# Designing a nanobody against a type II haloacid dehalogenase

The target was a bacterial type II haloacid dehalogenase.

Target sequence: MIKALVFDAYGTLFDVHSVGKECNEIFPNKGDEISQSWRKKQLEYFFLRQLMERYKPFDEITKDALNYACKENGVELSEENEERLMNAYLELELFEEVESVLKELSEKKLVVFSNGSVNMIEPLVEQSSINEYIDEVISADEIKQYKPTPAAYNHALERLDVKREEVLFMSSNPWDITGAKSFGFNTAWINRKELVAEELNIQPDSVYSDLSGIREWK

Starting nanobody: EVQLVESGGGLVQPGGSLRLSCAASGVTSFIKQVGWFRQAPGKGREFVATHRRFLRKDRTNYADSVKGRFTISRDNAGNSVYLQMNSLRAEDTAVYYCLFERYYPFSSAKSYEYWGQGTQVTVSS

This is the structural model for those sequences.
């Protein structure tokens, strides 16, 4: 029996690339490319920081990734524009179906669990239309252990006060869904990009093209 | 530009009540938290109450000296803030200031707060 619905944030609830509009205002005709590179390096850098045991908070990683994305695209990033883009990252758009799905499931315990640092993930959720439906926001940064480490998922589990098998974990990120399943959560992969399944011999319990399908886990 | 206008102050007898209002205009960014502070003559500005819309449940916080007597509230749009003050005492006499606080964690400027010009509350027989 599922008692808690736990959602990844970036790429699952929030469209990270919605920041491309702000990027295009600052760097005309390059915003989409910068947004893509920014997210790619953000992911690569937090993996590397965890693996090297040289932890760096997600807000700092996000800033480092932005600087890389700008250099890769041949643009200069001023301190003012860095601040502007970092603050825009706190106002990412929700994917189209997210608000209505969460509203329909609001009788369940709804939790956001993210690698985002508290100063990133709390404002993002709080400023969104889903704020009123979320019971808790949990940051892996609180214990300086990124998903997909087991310690990260255990941190979320301890905060939830339920059994591991009573959790349904949703993520669009294959590495996150694999980590959550490996830890023992029930999992729903929100495969928005129609990616090929990972070859890690750890299969999610369900796969959907967007969040609409999770209603069947009531 | 954000402007905050307080109203509802005045002269009231001990044990009486007043309702302060704060109307915000020019709000173009998210307001994390709203609140009330007060300043008595010759003293620093002191905390009275805050209100934050945080997840499923609103959070309120009160100074010990006003807890149980004062109630902060915020309209649905969040651009107006109220302070219901009951059982007023002489020591509540002060200029009351409205505060709107926003998220701005990635700014070297560090200005997160908007303040009103204040409204006088006088409790005396």
């Amino acid at each position: 029996m599922i008692k808690a619905l736990v959602f990844d944030a970036y790429g699952t609830l929030f469209d990270v690339h919605s920041v491309g509009k702000e990027c295009n205002e600052i760097f005309p005709n390059k915003g989409d490319e910068i947004s893509q590179s920014w997210r790619k390096k953000q992911l690569e850098y937090f993996f590397l920081r965890q693996l090297m045991e040289r932890y760096k908070p997600f807000d700092e990683i996000t800033k480092d990734a932005l600087n890389y994305a700008c250099k890769e695209n041949g643009v200069e990033l001023s301190e003012e524009n860095e601040e502007r883009l970092m603050n825009a990252y706190l106002e990412l758009e929700l994917f189209e179906e997210v608000e209505s799905v969460l509203k329909e499931l609001s009788e369940k315990k709804l939790v956001v669990f993210s690698n985002g640092s508290v100063n990133m993930i709390e404002p993002l959720v709080e400023q969104s239309s889903i704020n009123e439906y979320i019971d808790e926001v949990i940051s892996a940064d609180e214990i300086k252990q990124y998903k997909p480490t087991p310690a990260a998922y255990n941190h979320a589990l301890e905060r939830l006060d339920v059994k591991r098998e009573e959790v349904l974990f949703m993520s669009s990120n294959p590495w996150d869904i694999t980590g959550a399943k490996s830890f023992g959560f029930n999992t729903a992969w929100i495969n928005r990009k129609e990616l090929v399944a990972e070859e890690l011999n750890i299969q999610p319990d369900s796969v959907y093209s967007d969040l609409s399908g999770i209603r069947e886990w009531k | 530009e954000v402007q905050l206008v307080e109203s509802g102050g005045g002269l009231v007898q001990p044990g009486g009540s007043l309702r302060l209002s704060c109307a915000a205009s020019g709000v173009t960014s998210f307001i994390k938290q709203v609140g009330w502070f007060r300043q008595a003559p010759g003293k620093g500005r002191e905390f009275v109450a805050t209100h934050r819309r945080f997840l499923r449940k609103d959070r309120t916080n009160y100074a010990d000296s006003v807890k149980g007597r004062f109630t902060i509230s915020r309209d649905n749009a969040g651009n107006s803030v109220y302070l219901q003050m009951n059982s007023l005492r002489a020591e509540d006499t002060a200029v009351y200031y409205c505060l709107f606080e926003r998220y701005y964690p990635f700014s070297s400027a560090k200005s997160y707060e908007y303040w009103g010009q204040g409204t006088q509350v006088t409790v005396s027989s």

The site combined acidic and hydrophobic surfaces. The nanobody's CDR2 loop lay against target E122, E126 and the loop and strand from I134 to V137. CDR3 covered a helical patch around target M86, L90 and M120, and CDR1 touched target E126 and Q127.

Numbering ran sequentially along each chain, with no antibody scheme. Each variant was made from the best design so far, called the parent. All structures and shifts in binding were computed, not measured.

## 1. Positions 52 and 55

The changes were R to Q at position 52 and L to H at position 55. R52 had formed salt bridges with target E122 and E126, and L55 had rested against target I134, E136 and V137.

Grafting both onto the parent loosened its predicted grip. Q52 made no stable contact, and binder F54 lost its packing, although H55 reached target V125, N131 and V137. Removing a positive charge beside two glutamates was a plausible cause.

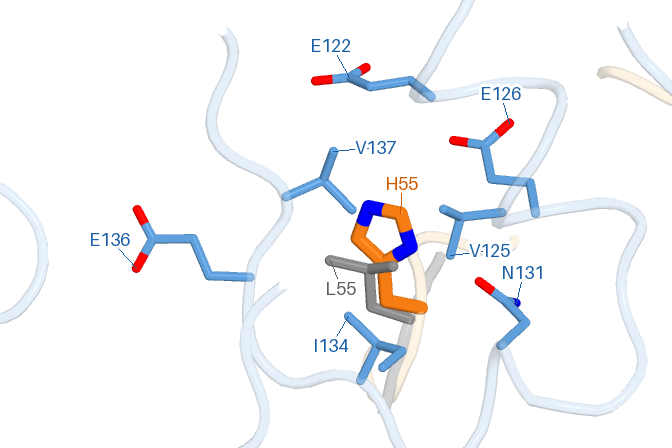
L to H at position 55, with the old side chain gray, the new one orange, and target residues including V125, N131 and V137 blue. The close-ups each come from a single predicted structure, whose polar contacts are dashed; the text follows the consensus of the predictions, so the two can differ.

## 2. Positions 30 and 106

This variant changed F to P at position 30 and F to Y at position 106. F30 had touched target E126 and Q127, while F106 had covered target D59, M86, N87, L90, N119 and M120.

Engineered into the parent, the pair weakened modelled binding. P30 only grazed target Q127, whereas Y106 kept most of the old contacts. Losing the CDR1 ring, or the bridge from R52 to target E126, may have mattered.

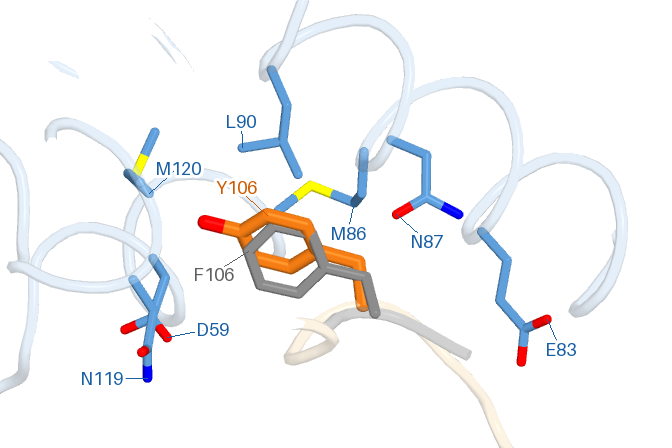
F to Y at position 106, beside target M86, N87, L90 and M120.

## 3. Positions 29, 53, 56 and 112

The changes were S to G at position 29, R to T at 53, R to G at 56 and Y to I at 112. Only R56 had been firmly engaged, bridging to target D135 and hydrogen bonding to the target backbone at S106, Y133 and I134.

The variant behaved as a compromised binder in the prediction. G56 held no steady contact, and the other new residues offered little, so the arginine's bonds probably went without adequate replacement.

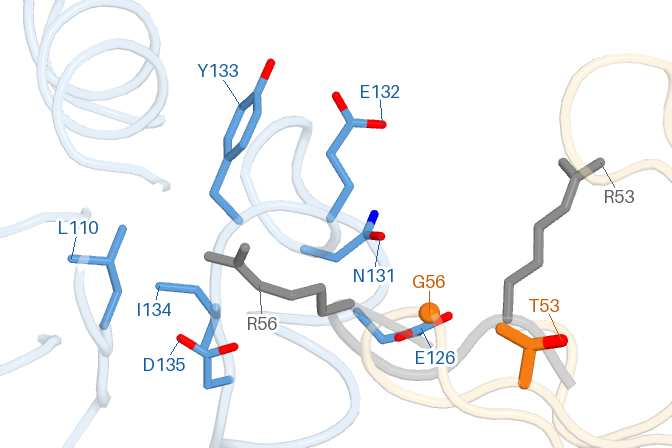
R to G at position 56 and R to T at 53, near target E126, Y133 and D135.

## 4. Positions 105 and 106

CDR3 received P to L at position 105 and F to L at position 106. P105 had touched target L90, and F106 had spread across the patch around target M86 and M120.

The effect on predicted binding was favorable, and this variant became the parent. L105 stayed on target L90, while L106 merely brushed target N87. The nanobody shifted, bringing F54 onto target V137 and F30 onto target P123. The local contacts did not explain the gain, which may have come from this repositioning.

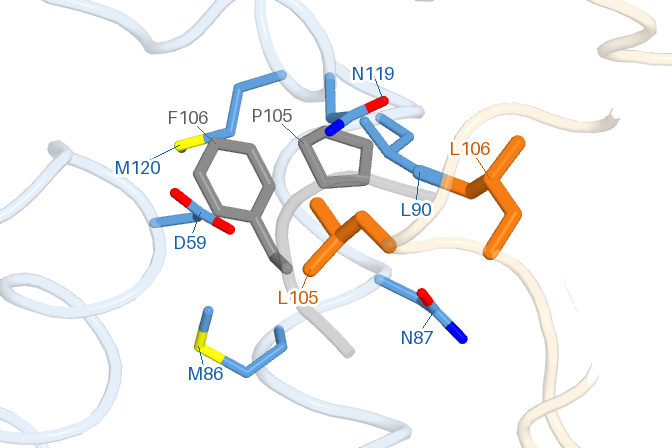
P to L at position 105 and F to L at 106, near target N87 and L90, with the old binder laid onto the new pose.

## 5. Positions 56 and 104

Next came R to A at position 56 and Y to V at position 104. In the shifted parent, R56 had hydrogen bonded to the backbone of target N131 and E132, and Y104 had lain against target N119.

With these changes, binding was expected to be better, and both were carried forward. A56 touched target E132, and V104 kept a backbone hydrogen bond to target N119. L55 gained target V137, and L105 gained target N119 and M120. Smaller neighbors may have let both leucines settle closer.

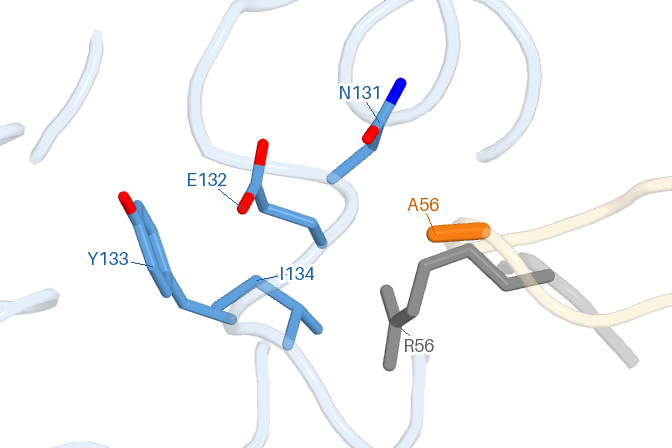
R to A at position 56, beside target N131 and E132.

## 6. Positions 54, 56, 105 and 107

The changes were F to Y at position 54, A to S at 56, L to I at 105 and S to A at 107. F54 had touched target E122, E126 and V137, and A56 target E132. L105 had contacted target M86, L90, N119 and M120, while S107 was peripheral.

Grafting these onto the parent greatly loosened its computed grip. Y54 and S56 kept their partners, but I105 lost target N119 and M120. Isoleucine branches nearer the backbone than leucine and perhaps fitted this patch poorly.

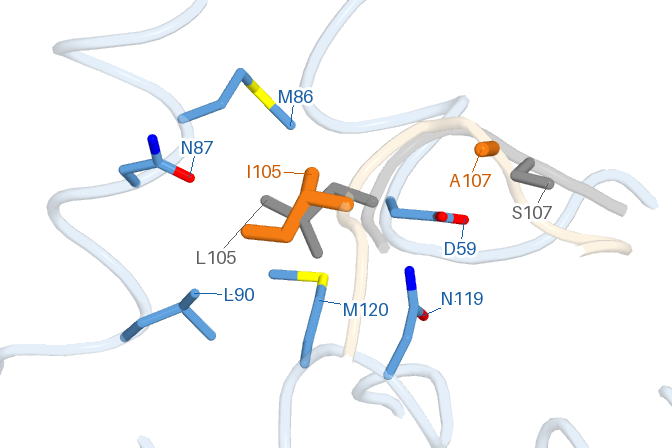
L to I at position 105 and S to A at 107, near target M86, L90, N119 and M120.

## 7. Positions 54 and 55

This variant changed F to V at position 54 and L to D at position 55. F54 had spanned target E122, E126 and V137, and L55 had nestled among target N131, I134, E136 and V137.

Built into the parent, the pair sharply weakened predicted binding. The pose moved, V54 kept only target E122, and D55 lay against target D135. A carboxylate was probably a poor substitute for leucine on a hydrophobic patch bordered by acids.

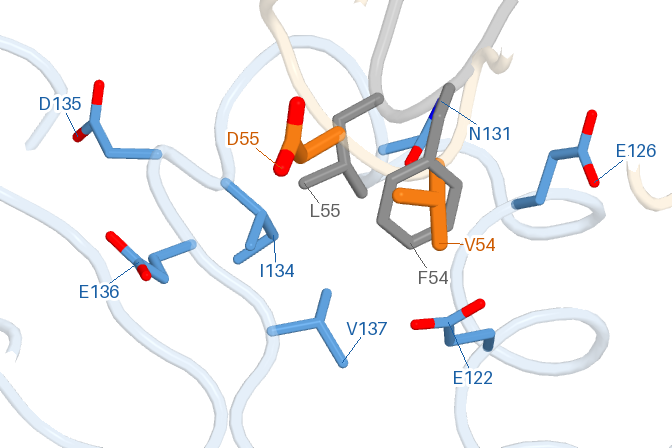
F to V at position 54 and L to D at 55, near target E122, I134, D135 and V137.

## 8. Positions 55 and 106

The changes were L to V at position 55 and L to F at position 106. L55 had occupied the patch around target I134 and V137, and L106 by now lay along target D59, E60 and K63.

The variant was modelled as a severely compromised binder. It could not be placed reliably, so contacts offered no explanation. Phenylalanine had fitted at 106 in the starting design, but in a different pose.

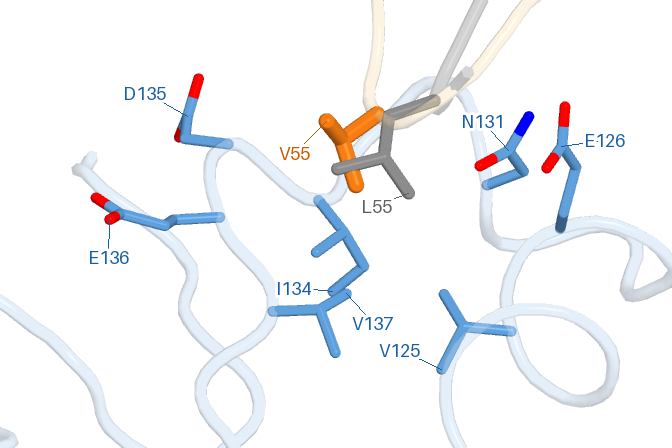
L to V at position 55, with target I134, E136 and V137.

## 9. Positions 56 and 105

Here A to P at position 56 accompanied L to S at position 105. A56 had touched target E132, and L105 the patch containing target M86, L90 and M120.

The computed effect on binding was strongly detrimental, and no trustworthy pose emerged. Proline restricts the backbone and serine offers little hydrophobic surface, so either could have been responsible.

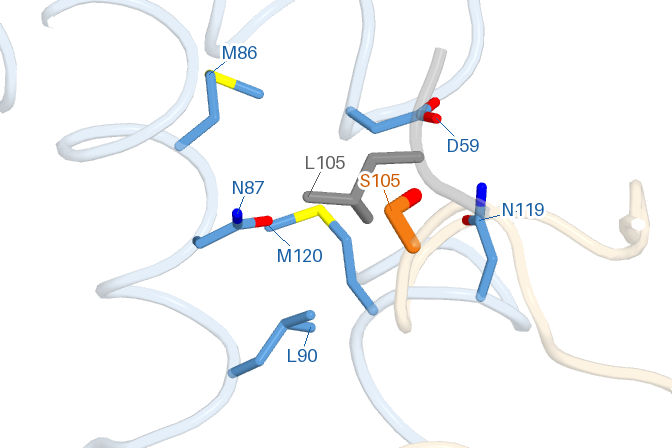
L to S at position 105, near target M86, L90 and M120, with the variant laid onto the parent's pose.

## 10. Positions 56, 104, 106 and 110

The changes were A to R at position 56, V to L at 104, L to N at 106 and K to H at 110. A56 had contacted target E132, V104 target N119, and L106 target D59, E60 and K63. K110 had bridged to target D141.

With this set, binding was expected to be much poorer. R56 recovered its salt bridge to target D135, but all three CDR3 positions lost their firm contacts. Those losses apparently outweighed anything the arginine supplied.

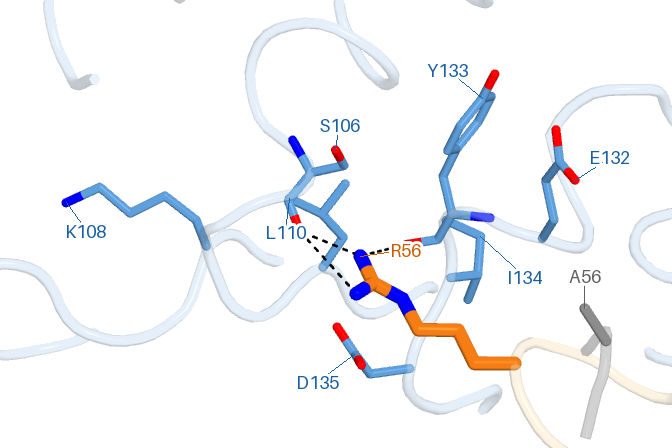
A to R at position 56, beside target S106, Y133 and D135.

## 11. Positions 56 and 106

This variant changed A to T at position 56 and L to K at position 106. A56 had rested on target E132, and L106 on target D59, E60 and K63.

Grafting the pair onto the parent loosened its predicted hold. T56 kept its contact, but K106 retained only target E60, formed no salt bridge and lost the backbone hydrogen bond to target D59. Leucine may have better suited the nonpolar stems of these charged residues.

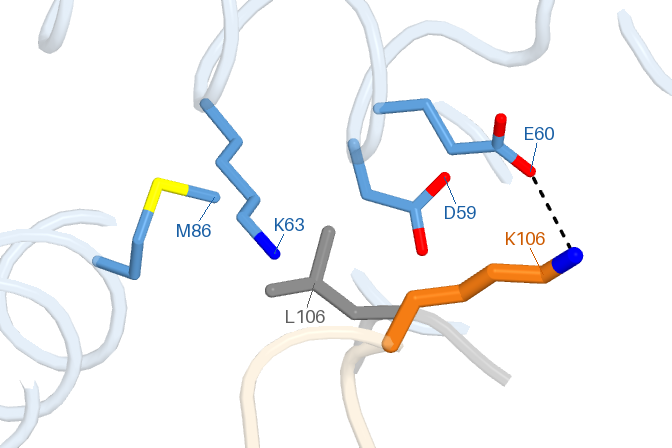
L to K at position 106, beside target D59, E60 and K63.

## 12. Positions 54 and 55

The changes were F to Y at position 54 and L to V at position 55. F54 had leaned on target E122, E126 and V137, and L55 on the patch around target I134.

Engineered into the parent, they greatly weakened modelled binding. V55 still reached the patch, but Y54 only skimmed the surface, and A56 lost target E132. Even conservative substitutions seemed able to unseat CDR2, though neither was tested alone.

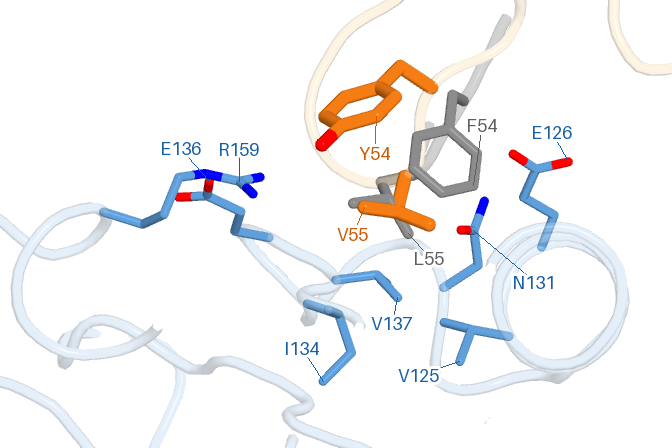
F to Y at position 54 and L to V at 55, near target E126, I134 and V137.

## 13. Positions 56 and 110

Here A to P at position 56 joined K to I at position 110. A56 had touched target E132, and K110 target N119 and D141.

The variant behaved as a far weaker binder in the prediction, with no dependable pose to interpret. Both variants with P56 had ended this way, suggesting, without proving, that proline distorted CDR2.

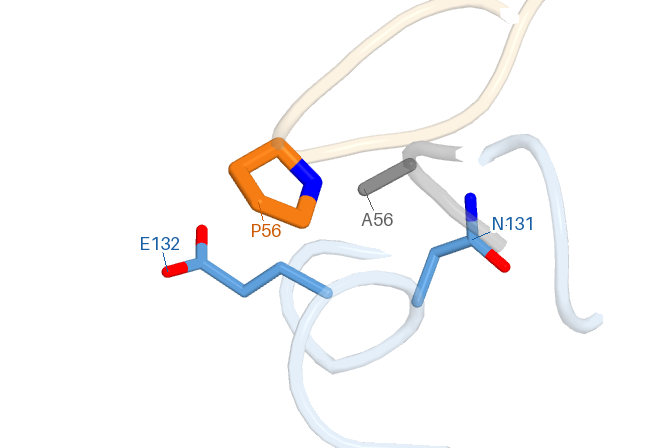
A to P at position 56, with target N131 and E132.

## 14. Positions 56, 104, 105 and 110

The changes were A to G at position 56, V to Y at 104, L to I at 105 and K to E at 110. The old residues had contacted, respectively, target E132, N119, the patch around M120, and D141.

The effect on predicted binding was detrimental. Y104 kept the backbone bond, but G56 and E110 disengaged, I105 held only target L90, and L106 lost its hydrogen bond to target D59. Again, isoleucine's reduced packing may have contributed.

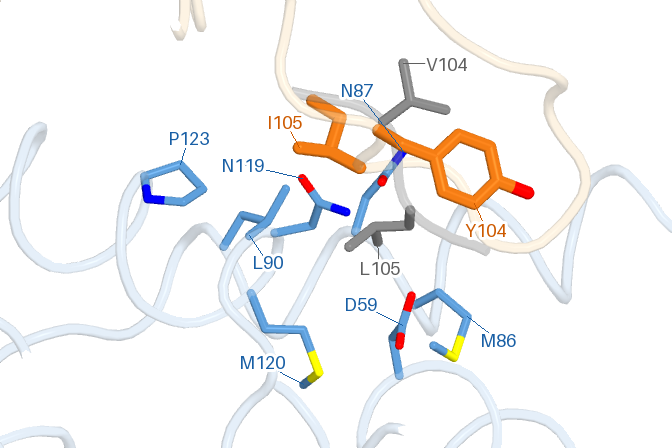
V to Y at position 104 and L to I at 105, near target L90, N119 and M120.

## 15. Positions 53 and 55

This variant changed R to N at position 53 and L to D at position 55. R53 had only grazed target E126, whereas L55 had sat against target N131, I134, E136 and V137.

With both changes, binding was expected to be far poorer. D55 lost that packing and lay close to target E136. Charge repulsion probably compounded the loss of hydrophobic contact.

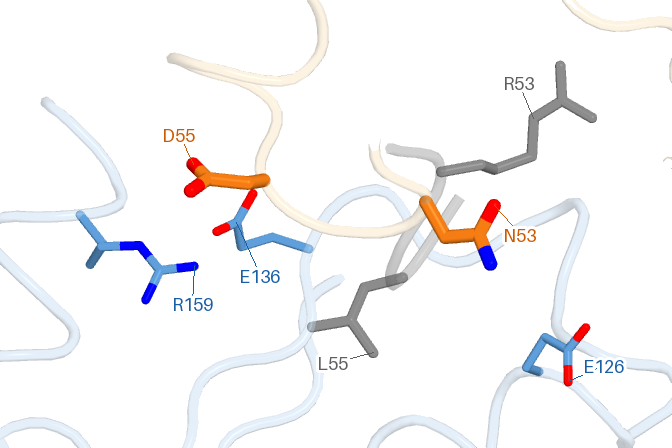
R to N at position 53 and L to D at 55, near target E126 and E136, with the old binder laid onto the new pose.

## 16. Positions 29, 30, 53 and 110

The changes were S to K at position 29, F to Y at 30, R to T at 53 and K to G at 110. S29 and R53 had made little or no contact. F30 had touched target L90, P123 and Q127, and K110 had bridged to target D141.

Grafting these onto the parent improved its predicted grip, and all were kept. K29 formed a salt bridge with target E91, while Y30 hydrogen bonded to the same glutamate and rested on target L90. These interactions plausibly outweighed the bridge lost at 110, although no change was isolated.

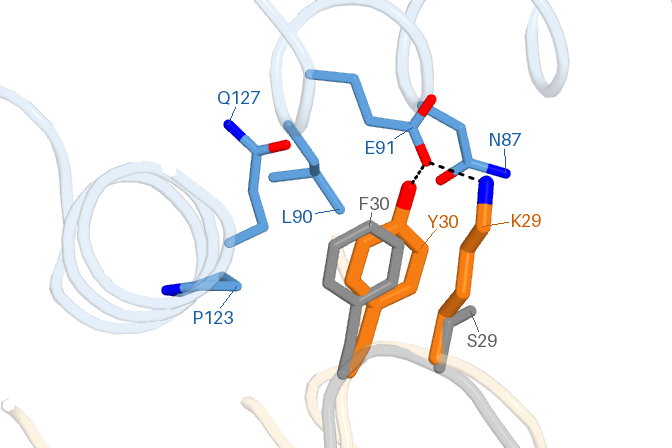
S to K at position 29 and F to Y at 30, beside target L90 and E91.

## The resulting design

Variant 16 was the best overall, combining its own changes with those of variants 4 and 5. It was predicted to bind far better than the starting nanobody, with a confidently modelled interface.

Final sequence: EVQLVESGGGLVQPGGSLRLSCAASGVTKYIKQVGWFRQAPGKGREFVATHRTFLAKDRTNYADSVKGRFTISRDNAGNSVYLQMNSLRAEDTAVYYCLFERYVLLSSAGSYEYWGQGTQVTVSS

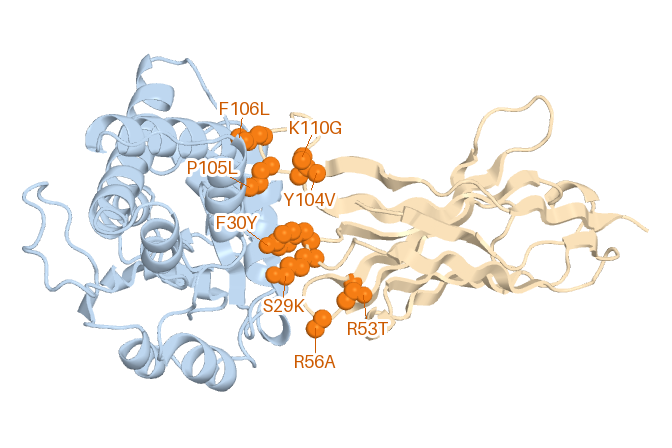
The final complex, with the target pale blue, the binder pale orange, and side chains that differ from the start as orange spheres.

## What this target wanted

In CDR2, the predictions favored a positive R52 beside target E122, phenylalanine at 54, and leucine at 55 against target I134 and V137. A small alanine suited position 56 in the final pose.

In CDR3, they favored leucine at 105 on target M86, L90 and M120, and leucine at 106 along target D59, E60 and K63. Y103, never varied, hydrogen bonded to target E122, and the V104 backbone to target N119. In CDR1, a positive charge at 29 and an aromatic hydrogen bond donor at 30 complemented target E91. The salt bridge from K110 was dispensable.

The predictions argued against aspartate at 55, proline at 56, polar residues at 105 or 106, and replacing leucine with beta-branched side chains at 55 or 105. Because changes always came in groups, these preferences remained inferences.